# Fitting a minibinder to 5-formyltetrahydrofolate cyclo-ligase

Our target is 5-formyltetrahydrofolate cyclo-ligase, an enzyme of folate metabolism, here from Bacillales. The site takes in a helix near the N-terminus, a loop with adjacent prolines, and neighbouring strands and loops bearing aromatic side chains.

Here is the target sequence: MRENKNKLRQEVRSRLMELTKEEHEELSNRIAENLFSLEEWKKAETIGITISIPPEVPTVRIIEQAWSEGKEVAVPKCDPEKKTMEFKKISSFNQLESVYYGLLEPVADTAKARKEELDAMIVPGLAFTKEGYRLGFGGGYYDRFLSYYRGDTLALTYELQLMDELPIEVHDIAVGKLITPSRVIRTYAH

And here is our starting binder, a helical protein of 64 residues: MSYKDWTNSEIINLKIELFRNKKYDEARAVLIEKFGADQAPFIFEVTMSYYIEDHMAEHGKAPQ

Predicted structure:
């Protein structure tokens, strides 16, 4: 079996570019509705979630929904020098700063969320298997973070991002559920 | 040959190179020709995301 993560990234990137902005909007709304119906979402008091950029499933409306339900929201800030990631609590998008061209991170004086506080994590990825393994964007931040994380792990994905197989390394951590526009897939990684 | 004939992978690679050289208006023009004015702003964001991802993987930090 030939492994080439870069070829797989190019293939998935190409597929994502074929979706129109209207298709992205419609499919992402279906994903959000499926997410909101999950017990893991309903019971979570604090969620960890990214501030996504296209073509990722949009997270702004999901964050707004979380706040409207009285949930706390924590978003990641990476430390590239230490190669670590920490989550910072935000109660407003005004607590974000632009790092580069729409890439947002929490400002320095936001409160840190302890890993144990995060009841559920919305985990990003470029591609997923039905077993819950991810092809990430590089750097390994989420695999390192998840190895000590005990809460629920949820991934938002378009169906075109589902792959039969991905190159899997020993330390890769599978997510517990995948939420697509049409279904919720349990991966049995819990 | 028109950019309409380019594959998505070729467009992605061209856009990454244009972004690396901060040629954002040229990048927009390529996307308008390939995808039309209605979709090009969205695809610009998509390809910007791909550039950011590649830069993070290569340099360990976001572009400036």
């Amino acid at each position: 079996m030939r492994e080439n993560k870069n070829k797989l990234r190019q293939e998935v990137r190409s597929r994502l570019m074929e979706l129109t902005k209207e298709e992205h909007e419609e499919l992402s709304n279906r994903i959000a509705e499926n997410l909101f119906s999950l017990e893991e979402w309903k019971k979570a008091e604090t969620i960890g979630i990214t501030i996504s950029i296209p073509p990722e499933v949009p997270t702004v409306r999901i964050i707004e929904q979380a706040w409207s339900e009285g949930k706390e929201v924590a978003v990641p800030k990476c430390d590239p020098e230490k190669k670590t990631m920490e989550f910072k609590k935000i109660s407003s998008f005004n607590q974000l700063e632009s790092v580069y061209y729409g890439l947002l991170e929490p400002v320095a004086d936001t409160a840190k969320a302890r890993k144990e506080e995060l009841d559920a994590m919305i985990v990003p990825g470029l591609a997923f298997t039905k077993e819950g393994y991810r092809l990430g964007f590089g750097g390994g931040y989420y695999d390192r973070f998840l190895s000590y994380y005990r809460g629920d792990t949820l991934a938002l994905t378009y169906e075109l991002q589902l792959m039969d197989e991905l190159p899997i390394e020993v330390h890769d951590i599978a997510v517990g559920k995948l939420i697509t526009p049409s279904r919720v897939i349990r991966t049995y990684a819990h | 040959m028109s950019y309409k004939d380019w594959t998505n992978s070729e467009i992605i690679n061209l856009k990454i190179e244009l972004f690396r050289n901060k040629k954002y208006d040229e990048a927009r023009a390529v996307l308008i020709e390939k995808f039309g004015a209605d979709q090009a702003p969205f695809i610009f964001e998509v390809t910007m995301s791909y550039y950011i991802e590649d830069h993070m993987a290569e340099h360990g930090k976001a572009p400036q």

All the structures and outcomes are computed: a score on a predicted interface judges each trial, and nothing is measured. Mutations are always in the binder, and each trial builds on the best design so far, which I call the reference.

## Trial 1: M48->I and D54->Q

We begin on the binder's third helix, where M48 rests against target Y100 and Y101, and D54 forms a salt bridge with target R13.

The variant is far inferior by the score, and the model cannot place it reliably. Shortening the methionine could cost aromatic contact, and neutralizing the aspartate removes a charge pair, but we cannot separate these effects.

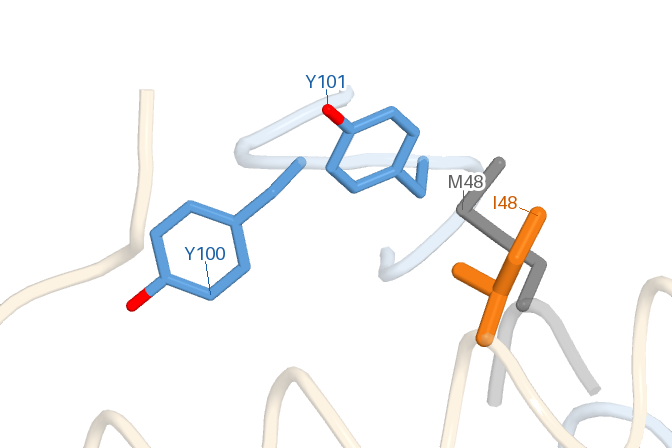
M48->I beside target Y100 and Y101, with the old side chain gray, the new one orange and target residues blue. Here and below, any dashes link polar atoms that lie close in one sampled model; a bond that most other predictions lack is treated as absent in the text.

## Trial 2: F44->W and Y51->G

On the same helix, F44 touches target Y101, while Y51 lies against target Y100.

This pair underperforms badly in silico, leaving no trustworthy binding geometry. Tryptophan may be too bulky here, and glycine both removes a ring and tends to destabilize helices.

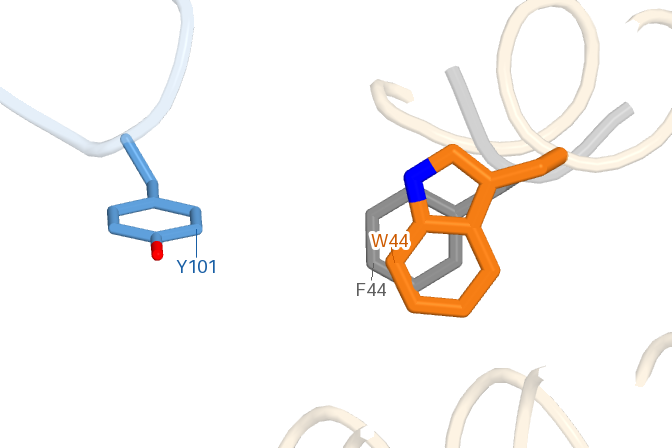
F44->W next to target Y101.

## Trial 3: Q39->R and F42->A

Now look at the start of that helix. Q39 touches target T20 and hydrogen bonds to E22 and the backbone of K21. Binder F42 nestles among target T20, K21, H24 and P54.

Predicted affinity decreases sharply, and the binder's placement becomes uncertain. Alanine presumably cannot fill the space left by the ring, although the long, charged arginine may also contribute.

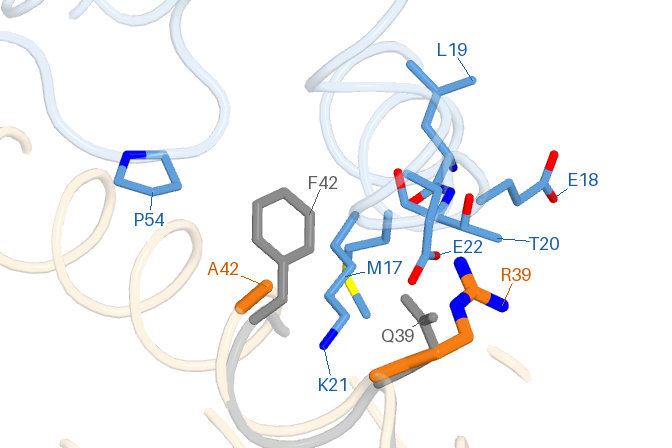
Q39->R and F42->A, laid onto the earlier design's pose, with target M17 through E22 and P54.

## Trial 4: Y24->I and G60->I

From the second helix, Y24 hydrogen bonds to target Y100 and leans on Y101. G60, in the binder's closing loop, only grazes target P80 and Y141.

Together, the mutations are predicted to be very damaging. With no dependable complex, we can only reason from chemistry: isoleucine lacks tyrosine's hydroxyl and ring, and it restricts a loop more than glycine does.

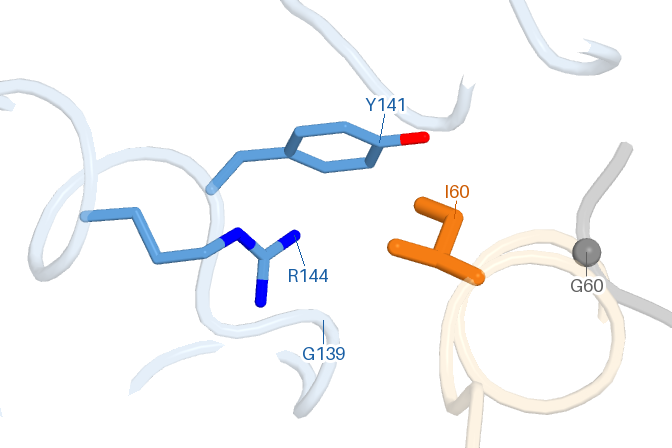
G60->I near target G139, Y141 and R144.

## Trial 5: Q39->Y and V46->I

Recall that Q39 meets target T20, K21 and E22. V46, about two turns along, sits against the target's prolines, P54 and P55.

By the score, the result is greatly inferior, so the starting design remains the reference. No convincing arrangement emerges. Both replacements are larger, which makes crowding plausible at either position.

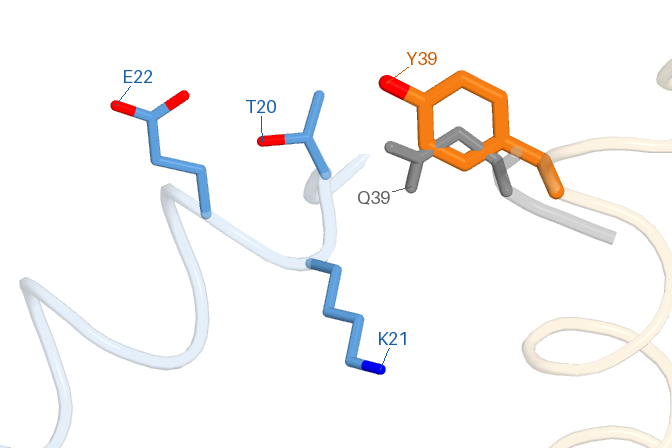
Q39->Y alongside target T20, K21 and E22.

## Trial 6: E53->Q

Late in the third helix, E53 makes a salt bridge with target R13 and touches target F137.

This variant outperforms the reference in silico and takes its place. Q53 hydrogen bonds to R13 and stays against F137, while binder A57 gains contact with target G138. Why might losing a salt bridge help? Binder D54 already pairs with that arginine, so a neutral amide may ease repulsion between neighbouring acids and sit more comfortably beside an aromatic ring.

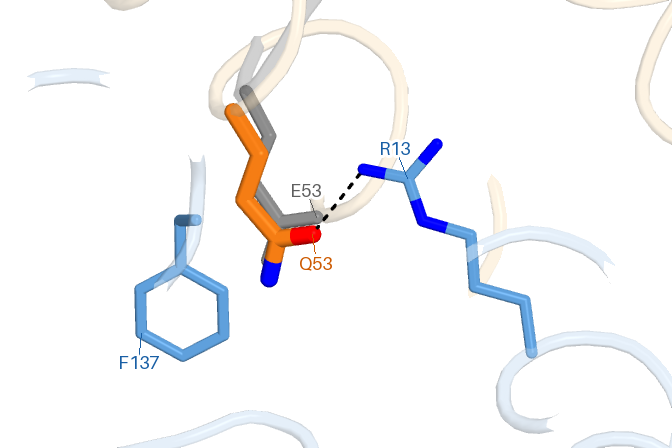
E53->Q with target R13 and F137.

## Trial 7: G60->L

We return to the closing loop, where the backbone of G60 now hydrogen bonds to target Y141.

We see a large decrease in predicted affinity. Leucine reaches target P80 and Y141, but the backbone bond disappears. Binder Y24 and M48 lose their hydrogen bond and packing, respectively, with target Y100, although binder Y51, I52 and H55 find new contacts on the target's tyrosines. A bulky side chain here seems to shift the wider interface.

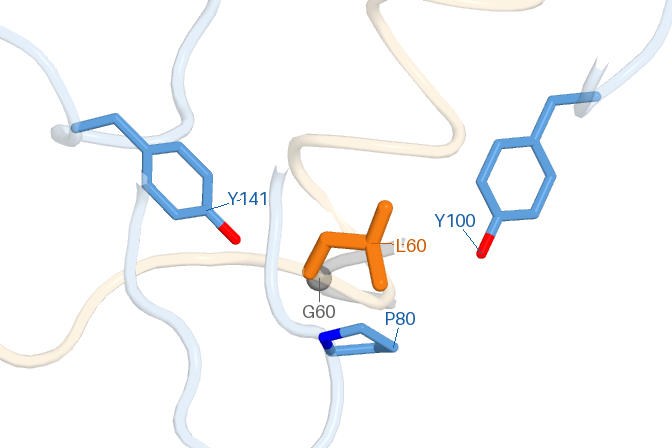
G60->L among target P80, Y100 and Y141.

## Trial 8: V46->M and Q53->E

V46 lies on target P54 and P55. Q53, which here reverts to glutamate, hydrogen bonds to target R13 and touches F137.

The combination is predicted to be tolerated, and the reference stands. M46 keeps the prolines and extends to target L16 and M17, while E53 restores its salt bridge. The extra packing may offset the return of the less favorable glutamate, but methionine is not tested alone.

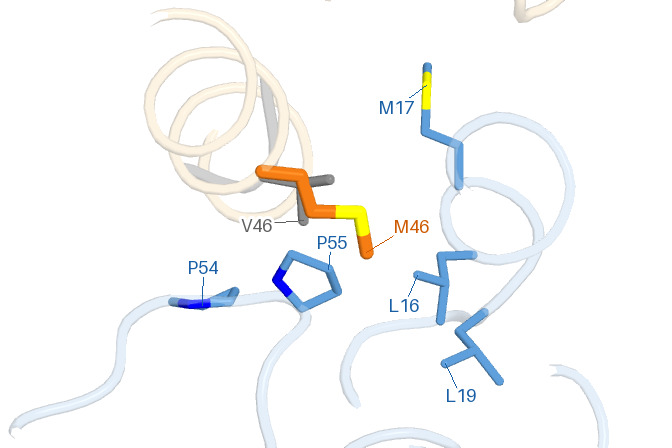
V46->M with target L16, M17, L19, P54 and P55.

## Trial 9: V46->W and P63->L

Again we change the valine facing target P54 and P55, now together with P63, which touches target Y100 from the binder's tail.

In silico, this design underperforms by a wide margin, and its position on the target is unresolved. Rigid tryptophan may overfill a space that accepts flexible methionine, though losing the proline could matter too.

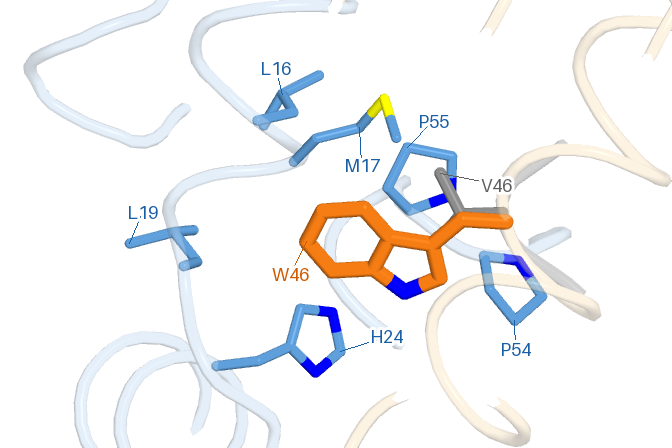
V46->W amid target L16, M17, L19, H24, P54 and P55.

## Trial 10: I43->K and Y50->F

Both positions lie on the third helix. I43 just brushes target M17 and L19. Y50 hydrogen bonds to the backbone of target R13 and lies against R13, M17 and P55.

Predicted affinity increases, and we carry both mutations forward. K43 hydrogen bonds to the backbone of target M17 and L19, while F50 keeps tyrosine's packing partners and adds target L16. Lysine can reach exposed carbonyls, and phenylalanine suits a largely nonpolar patch, so either could supply the gain.

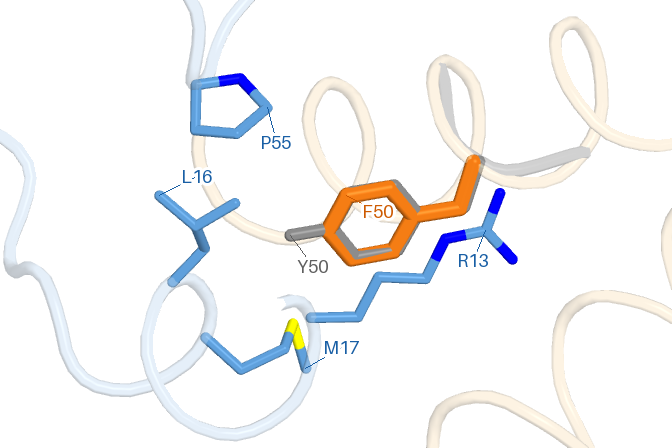
Y50->F with target R13, L16, M17 and P55.

## Trial 11: D5->E and F35->H

D5, in the opening loop, has no lasting contact with the target. F35, on the second helix, touches target M17.

The score rates this variant about level with the reference, which we keep. E5 finds no partner, and H35 still meets M17. That methionine gains contact with binder K43 and loses it with V46 and F50. Apparently a more polar ring can serve at position 35.

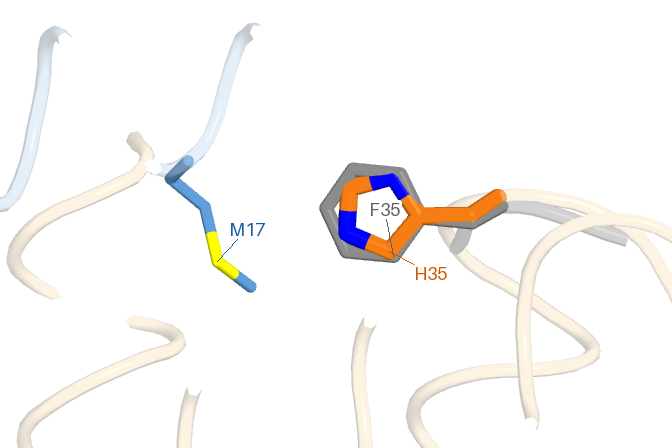
F35->H beside target M17.

## Trial 12: K15->Q and M56->K

K15, on the first helix, makes no consistent target contact. M56, toward the end of the third, only skims target C78 and Y141.

The pair is predicted to be advantageous, giving us a new reference. Q15 stays off the interface, and K56 comes only faintly against target L103 and E105. Elsewhere, binder K43 gains contact with target M17 as V46 and F50 lose it, and F50 gains a backbone hydrogen bond to target R13. Attraction between K56 and E105 is conceivable, but the contacts do not clearly explain this result.

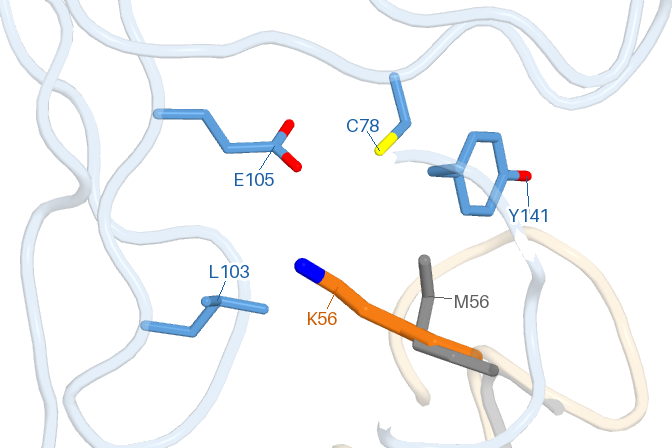
M56->K near target C78, L103, E105 and Y141.

## Trial 13: K43->M and E45->M

K43 hydrogen bonds to the backbone of target M17 and L19 and also lies along M17. Nearby, binder E45 touches target P54.

Predicted affinity is essentially unchanged, so neither mutation is kept. M43 retains contact with M17 without the hydrogen bonds, and M45 still meets P54. Either the lysine's bonds contribute little, or the change at 45 compensates.

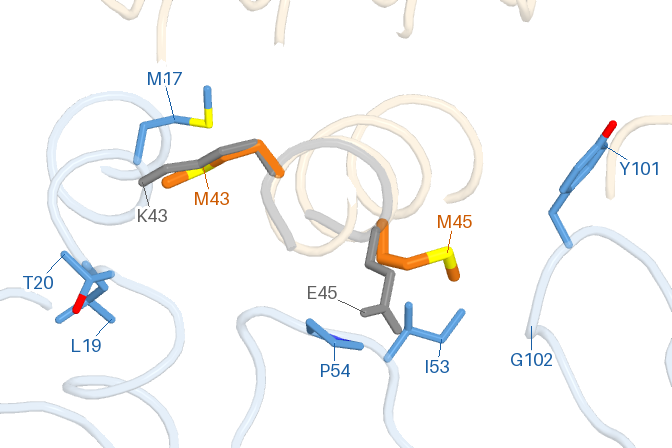
K43->M and E45->M with target residues including M17, L19, P54 and Y101.

## Trial 14: I16->V and D54->E

Both residues are near target R13: I16 approaches it only marginally from the first helix, while D54 forms the salt bridge.

These mutations are predicted to be tolerated, leaving the reference in place. V16 has no persistent contact, E54 preserves the bridge, and binder N13 gains a hydrogen bond to target Q10 as F50 loses its bond to target R13. Charge may matter more than length at position 54.

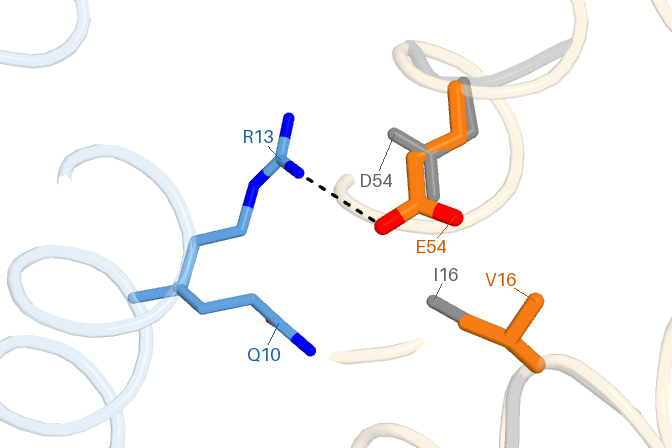
D54->E and I16->V with target Q10 and R13.

## Trial 15: D5->E

Here D5, the loop residue without a regular target partner, changes by itself.

The variant performs about like the reference in silico and is not adopted. Glutamate also stays unengaged, so the likely explanation is simple: the charge is the same, and the position lies outside the interface.

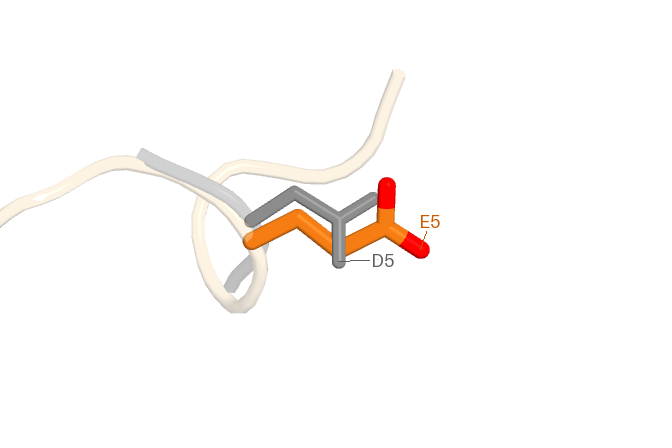
D5->E, with no target residue close enough to draw.

## Trial 16: Q39->N and Q53->W

Q39 touches target T20 and hydrogen bonds to E22 and the K21 backbone. Q53 bonds to target R13 and rests against F137.

By the score, this is roughly a tie, and the reference stays. The shorter N39 loses those contacts. W53 gives up the R13 bond but lies against target E56 and F137. Its broad ring may repay the losses, or these hydrogen bonds may simply be dispensable.

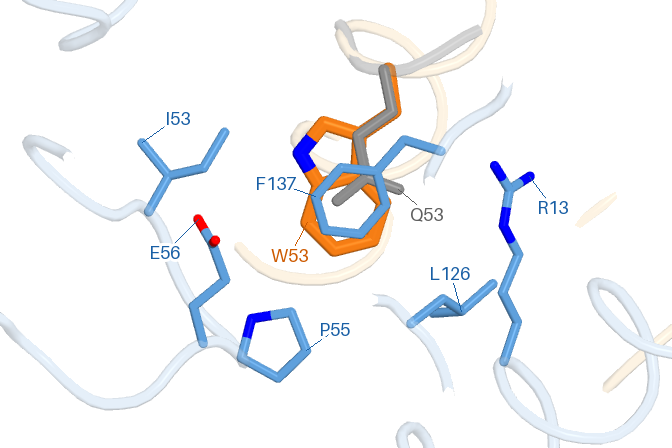
Q53->W among target residues including R13, E56 and F137.

## The design with K15->Q, I43->K, Y50->F, E53->Q and M56->K

The best design overall comes from trial 12, and it is far superior to the start by the score, with a confidently predicted interface.

Its sequence is: MSYKDWTNSEIINLQIELFRNKKYDEARAVLIEKFGADQAPFKFEVTMSFYIQDHKAEHGKAPQ

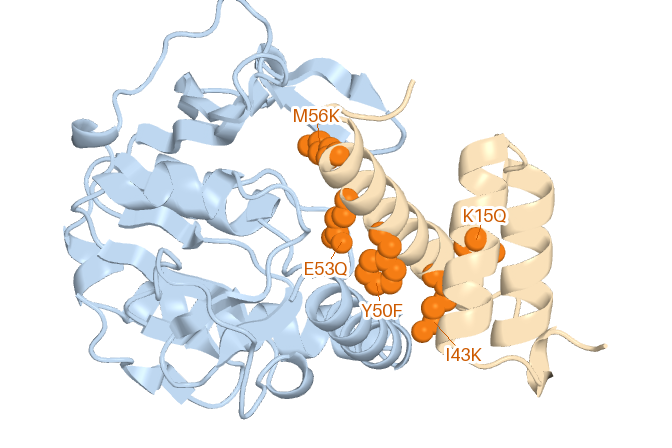
The whole final complex, with the target pale blue, the binder pale orange and side chains that differ from the start as orange spheres.

So what does this target want? The predictions favor a long helix laying nonpolar side chains across the site. Binder F42, V46 and F50 cover the region around target P54 and P55. Binder M48, Y51 and I52, helped by Y24 and P63, cover the patch around target Y100 and Y101.

Beside target R13, they favor an acid at binder position 54 and a neutral residue at 53, where glutamine is the only gain isolated by a single mutation. Lysine at 43 with phenylalanine at 50, and glutamine at 15 with lysine at 56, are favored as pairs. Position 46 appears to suit valine or flexible methionine, and position 60 glycine.

The clearest thing to avoid is bulk at position 60. More tentatively, since these mutations come paired with others, the predictions argue against removing the rings at 24, 42 and 51, putting tryptophan at 44 or 46, placing isoleucine at 46 or 48, enlarging 39, or neutralizing 54.